The target was the chemotaxis protein CheW from Nitrospirota.

Target sequence: MNKKNQVVSFRIGNELFGVYIDVVQEIVRVPEITPVPEMPDFVEGVINLRGKIVSTVELGKKLKIDSSGQSRSSRILIVDIERKTVGLLVDAVTEILRVPPESIEPTPDIATAVGAEYIMGVGKLTDKLIILLDLKNILKADEIRKLSSDERADEPMGAPPGGSLAAA

Starting minibinder: HLTKKELYDIFMVVAKYFEENAEKMSPDELNATYDTLVDLFNTYLSTDDEEHDSAAMYNDITRTFFEMYRLYDSVRKKQAAAAQ

Every structure and every effect on binding described here was computed rather than measured.

## Mutant 1: N31D, T62S

Binder N31, in helix 2, grazed target M1, while T62, in helix 3, packed against target I27 and hydrogen-bonded to its backbone. All told, the mutant was predicted to bind more strongly, and it became the incumbent. D31 only brushed target K3, and S62 kept both interactions with I27. The threonine methyl group thus seemed dispensable, but the contacts did not explain the gain or assign it to either substitution.

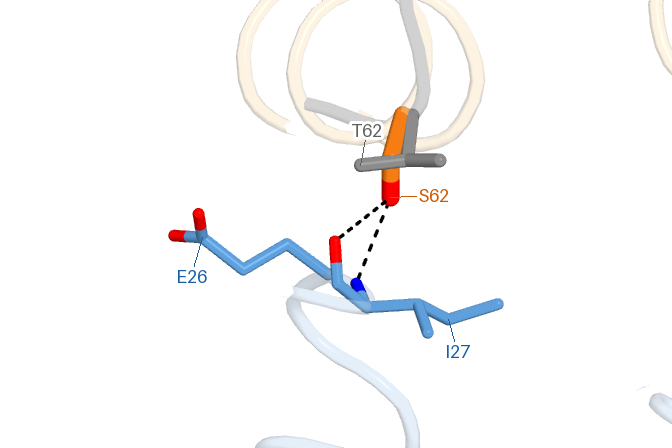
T62S beside target E26 and I27, with the old side chain in gray, the new one in orange and target residues in blue. In every panel, a dashed line is a polar contact in that particular model; only those that persist from model to model count as bonds in the text.

## Mutant 2: Y34I, S62V

Y34, in helix 2, packed against and hydrogen-bonded to target Q6, and S62 held the target's I27 backbone. According to the model, these substitutions greatly decreased binding. I34 made no lasting contact, and V62 touched I27 without a hydrogen bond. Binder D53 and N59 also lost backbone hydrogen bonds with target R29. Removing two hydroxyl groups probably loosened the interface beyond the substituted sites.

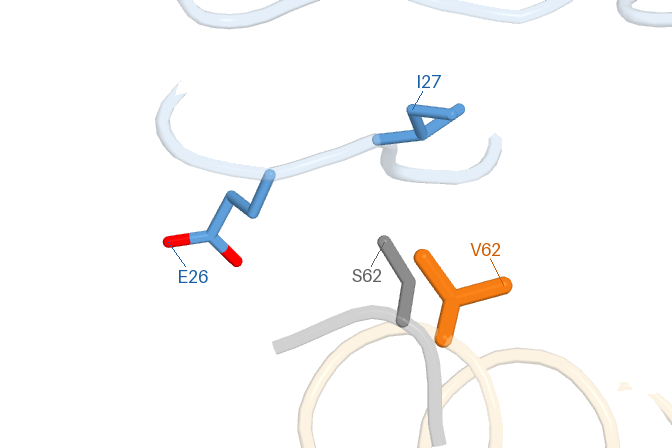
S62V with target E26 and I27.

## Mutant 3: D53F, R63I

The loop residue D53 formed a salt bridge and a backbone hydrogen bond with target R29. R63, in helix 3, rested on target E26, close to the like charge of target R50. Predicted binding was likely worse than the incumbent's. F53 kept only the backbone bond, and I63 still lay against E26. Losing the salt bridge may have outweighed any relief from repulsion.

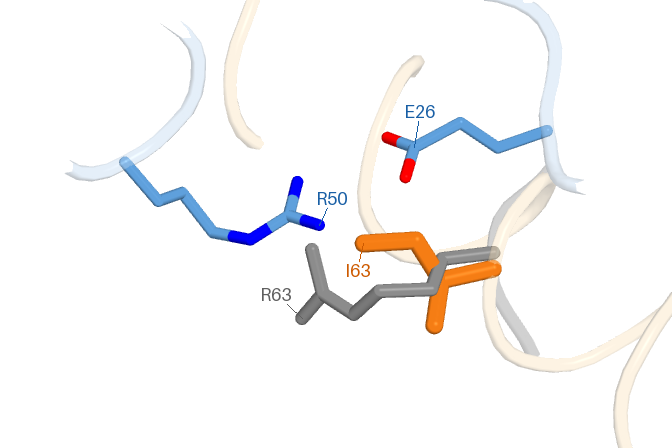
R63I with target E26 and R50.

## Mutant 4: N42H, S54D, F65E

N42, in helix 2, lay against target E95 and I96 and hydrogen-bonded to the I96 backbone. S54, in a loop, skimmed target R29, and F65, in helix 3, covered target I21 and I96. I read the prediction as a large loss for binding. The mutant could not be placed reliably on the target, so its contacts were unknown. A carboxylate facing two isoleucines was a plausible cause, as was disruption of the N42 hydrogen bond.

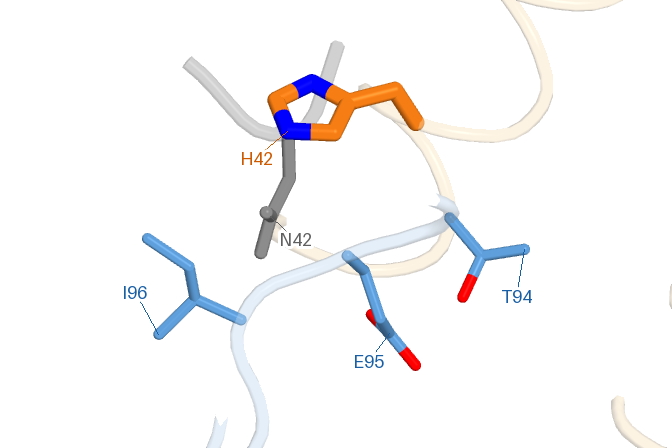
N42H with target T94, E95 and I96.

## Mutant 5: A55W, Y72D

In helix 3, A55 sat against target R29 and Y72 against target K3. Introduced into the incumbent, the pair produced a loss in predicted binding. W55 reached target P31 as well as R29. D72 scarcely met K3, which now lay against binder Y34 and the like-charged R76. Lost tyrosine packing or an awkward tryptophan fit may have been responsible.

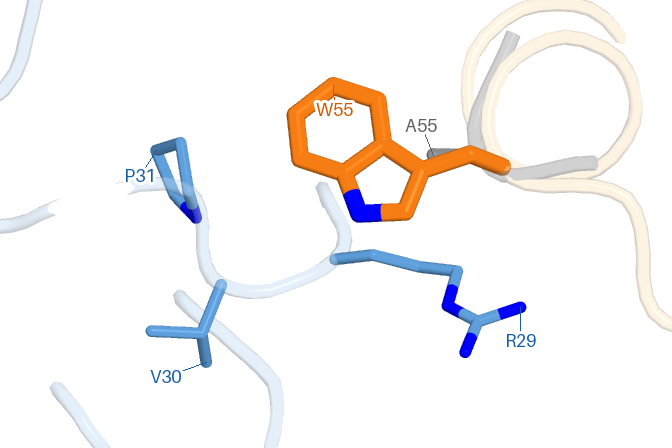
A55W with target R29, V30 and P31.

## Mutant 6: R63K, R70K

R63 lay on target E26 near target R50, while R70, further along helix 3, only grazed target V24 and Q25. All told, the mutant was expected to bind about as well as the incumbent, which was retained. K63 touched both E26 and R50, K70 had no stable partner, and binder E50 gained a salt bridge to target R72. Preserving both positive charges probably left the chemistry much the same.

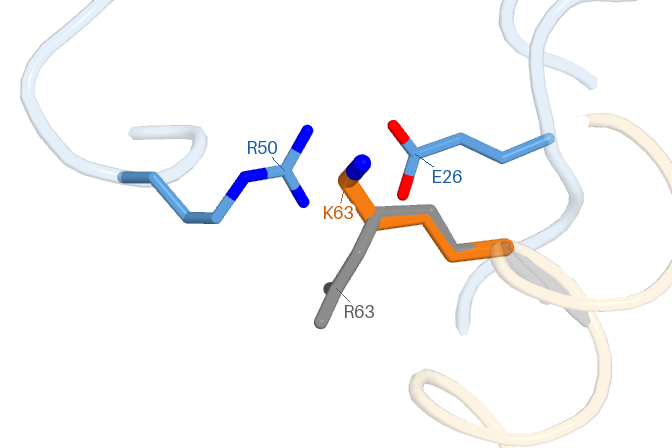
R63K with target E26 and R50.

## Mutant 7: Y58A, N59Q

Y58, in helix 3, spread across target I27, V28, R29 and R75. Its neighbor N59 touched V28 and hydrogen-bonded to the R29 backbone. In the model, the substitutions decreased binding. A58 barely reached I27, and the longer Q59 stayed on V28 but bonded to target E26 instead. New contacts from binder F41 and R70 apparently could not make up for the missing ring and the lost bond to R29.

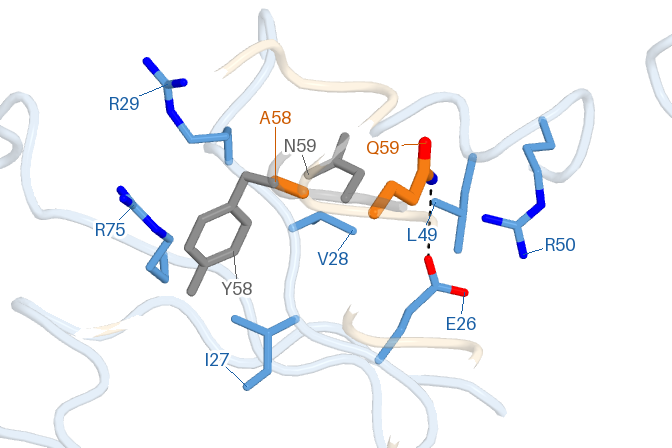
Y58A and N59Q with target E26, I27, V28, R29 and R75 among the surrounding residues.

## Mutant 8: D35E, F41K, R70I

In helix 2, D35 formed a salt bridge with target R98, and F41 packed against target I96. R70 made only glancing contact with target V24 and Q25. Modelled binding was likely far worse than the incumbent's, and no dependable binding arrangement emerged. Because D35E preserved the charge and R70 was peripheral, the likeliest cause was the charged lysine replacing a ring on hydrophobic I96.

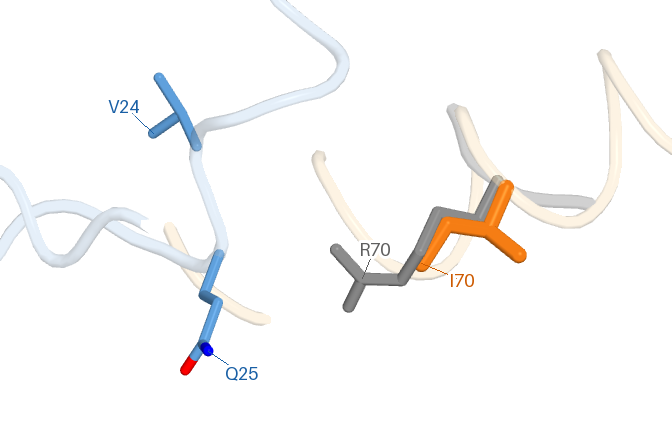
R70I with target V24 and Q25, the mutant laid onto the earlier design's pose.

## Mutant 9: Y69N, R70L

Y69, in helix 3, packed against target Q6, I21 and D22 and hydrogen-bonded to D22, while R70 sat at the edge of the interface. As I read the model, this pair was a loss for binding. N69 kept I21 and bonded to target K4, L70 found no lasting partner, and binder D73 gained a salt bridge to K4. These new polar links probably did not replace the tyrosine's broad contact and its bond to D22.

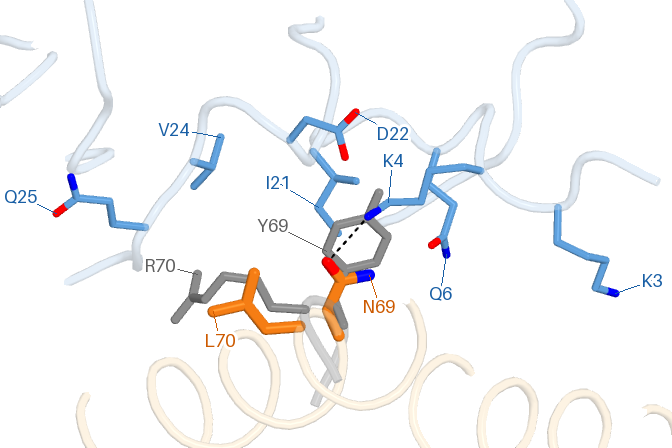
Y69N and R70L with target K4, Q6, I21, D22, V24 and Q25 among the surrounding residues.

## Mutant 10: H52Y, D73K

H52, in a loop, had no regular contact with the target, and D73, in helix 3, lay near the like charge of target D22. Introduced into the incumbent, the substitutions produced no net change in predicted binding and were not kept. Y52 remained free of the target, while K73 formed a salt bridge with D22. Such a pair may be worth little at the rim, where water can screen both charges.

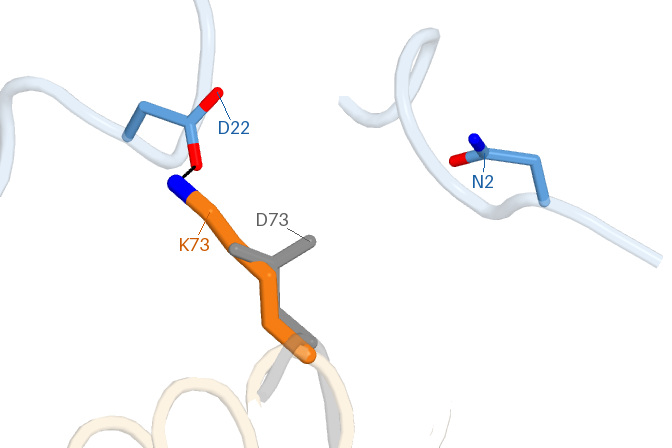
D73K with target N2 and D22.

## Mutant 11: A55F, S62H, Y69W

A55 touched target R29, S62 bonded to the target's I27 backbone, and Y69 bonded to target D22. All told, the mutant was predicted to bind far more weakly. F55 extended to target V30 and P31, and W69 to target K3 and K4, but the hydrogen bonds from positions 62 and 69 disappeared. Binder Y58 also lost its packing on I27. The three larger side chains probably disturbed a close fit.

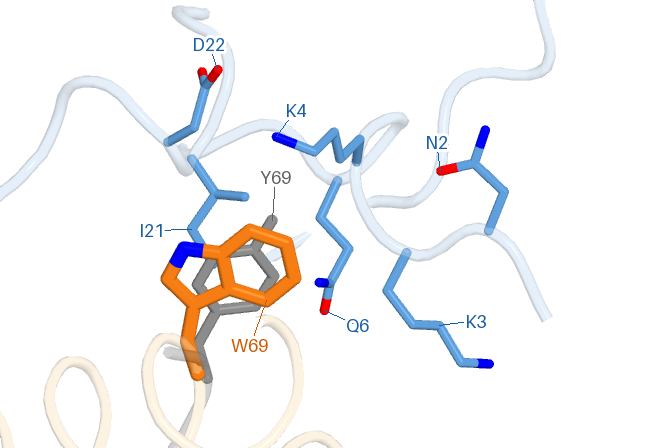
Y69W with target N2, K3, K4, Q6, I21 and D22.

## Mutant 12: D31E, R70F

D31 brushed target K3, and R70 brushed target V24 and Q25. According to the model, the substitutions left binding essentially unaffected, and the incumbent stood. E31 remained a marginal contact, while F70 settled against target D22. An aromatic ring presumably gained little from an acidic partner, and neither position appeared to bear much load.

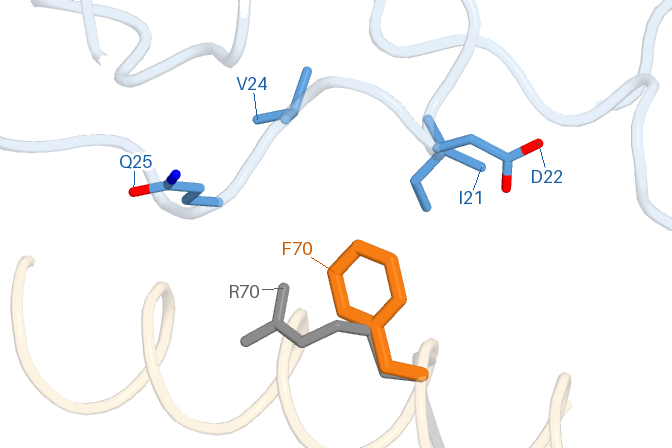
R70F with target I21, D22, V24 and Q25.

## Mutant 13: T3N, E19K, K24G

Binder T3, in a loop, and E19 and K24, in helix 1, had no sustained contact with the target. Predicted binding was likely better than the incumbent's, and all three substitutions were carried forward. None of the new residues engaged the target either, so the contacts offered no explanation. An indirect effect on the binder's fold was possible.

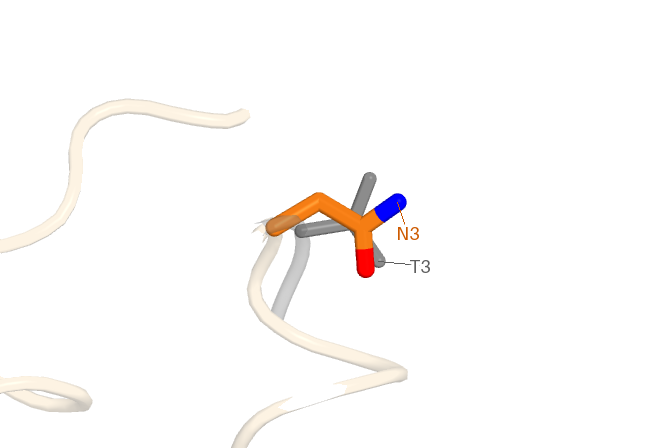
T3N, with no target residue close enough to be drawn.

## Mutant 14: N42D, E50F, F66Q

N42 hydrogen-bonded to the target's I96 backbone, and the loop residue E50 grazed target R72. F66, in helix 3, nestled among target V8, I21, V24, Q25, E26 and I27. To my eye, the prediction marked a large loss for binding, with no trustworthy placement of the binder. Glutamine probably suited the largely hydrophobic site of F66 poorly. Aspartate also lacked asparagine's hydrogen-bond donor and brought a negative charge near target E95.

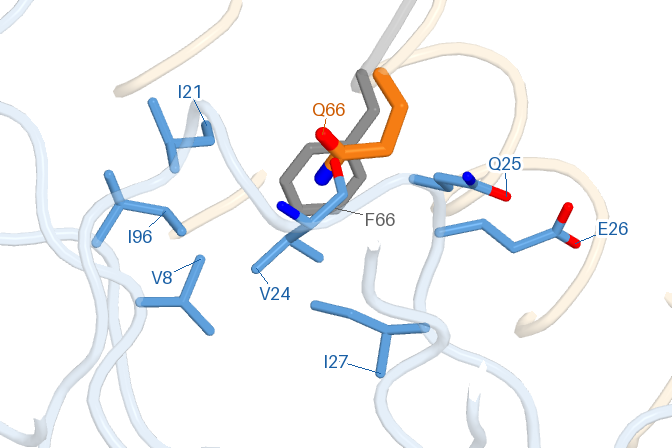
F66Q with target V8, I21, V24, Q25, E26, I27 and I96.

## Mutant 15: T43S, Y58F

T43, in helix 2, had no consistent partner on the target. Y58 packed against target I27, V28, R29 and R75 and hydrogen-bonded to R75. Introduced into the incumbent, the pair produced no appreciable change in expected binding and was not adopted. S43 stayed clear of the target, and F58 kept the packing without the hydrogen bond. The ring therefore seemed to matter more than its hydroxyl.

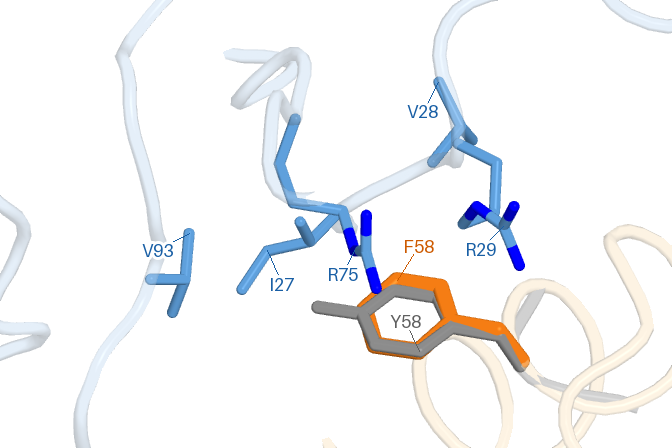
Y58F with target I27, V28, R29, R75 and V93.

## The final design

The best design was mutant 13, which carried T3N, E19K, K24G, N31D and T62S. It had a confidently modelled interface and was predicted to bind far better than the starting minibinder.

Final sequence: HLNKKELYDIFMVVAKYFKENAEGMSPDELDATYDTLVDLFNTYLSTDDEEHDSAAMYNDISRTFFEMYRLYDSVRKKQAAAAQ

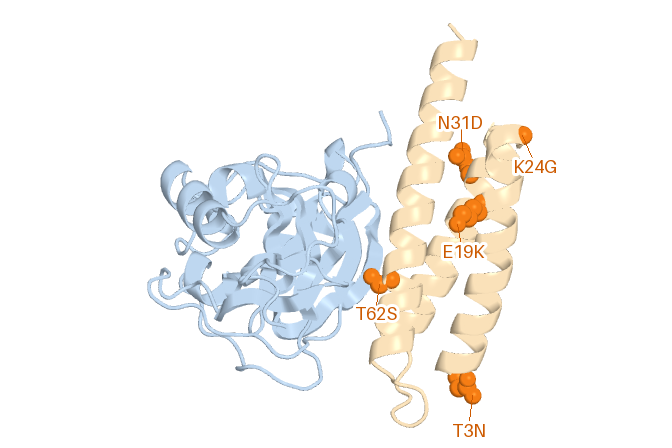
The final complex, with the target in pale blue, the binder in pale orange and side chains that differ from the start as orange spheres.

Since substitutions came in groups, each position's role remained an inference. The predictions favored a hydrophobic center, with binder F41 and F65 on target I96, F66 among target V8, I21, V24 and I27, and an aromatic ring at position 58 across target I27 to R29. Around it they favored well-placed polar groups: a small hydroxyl residue at 62 and asparagines at 42 and 59 for the target backbone, tyrosines at 34 and 69 for target Q6 and D22, and aspartates at 35 and 53 for target R98 and R29.

They disfavored charged or polar replacements for the central phenylalanines, loss of the hydrogen bonds to the target backbone, and added bulk at 55, 62 and 69. Binder positions 31, 70 and 73 appeared more tolerant, but extra contacts at the rim brought no predicted gain.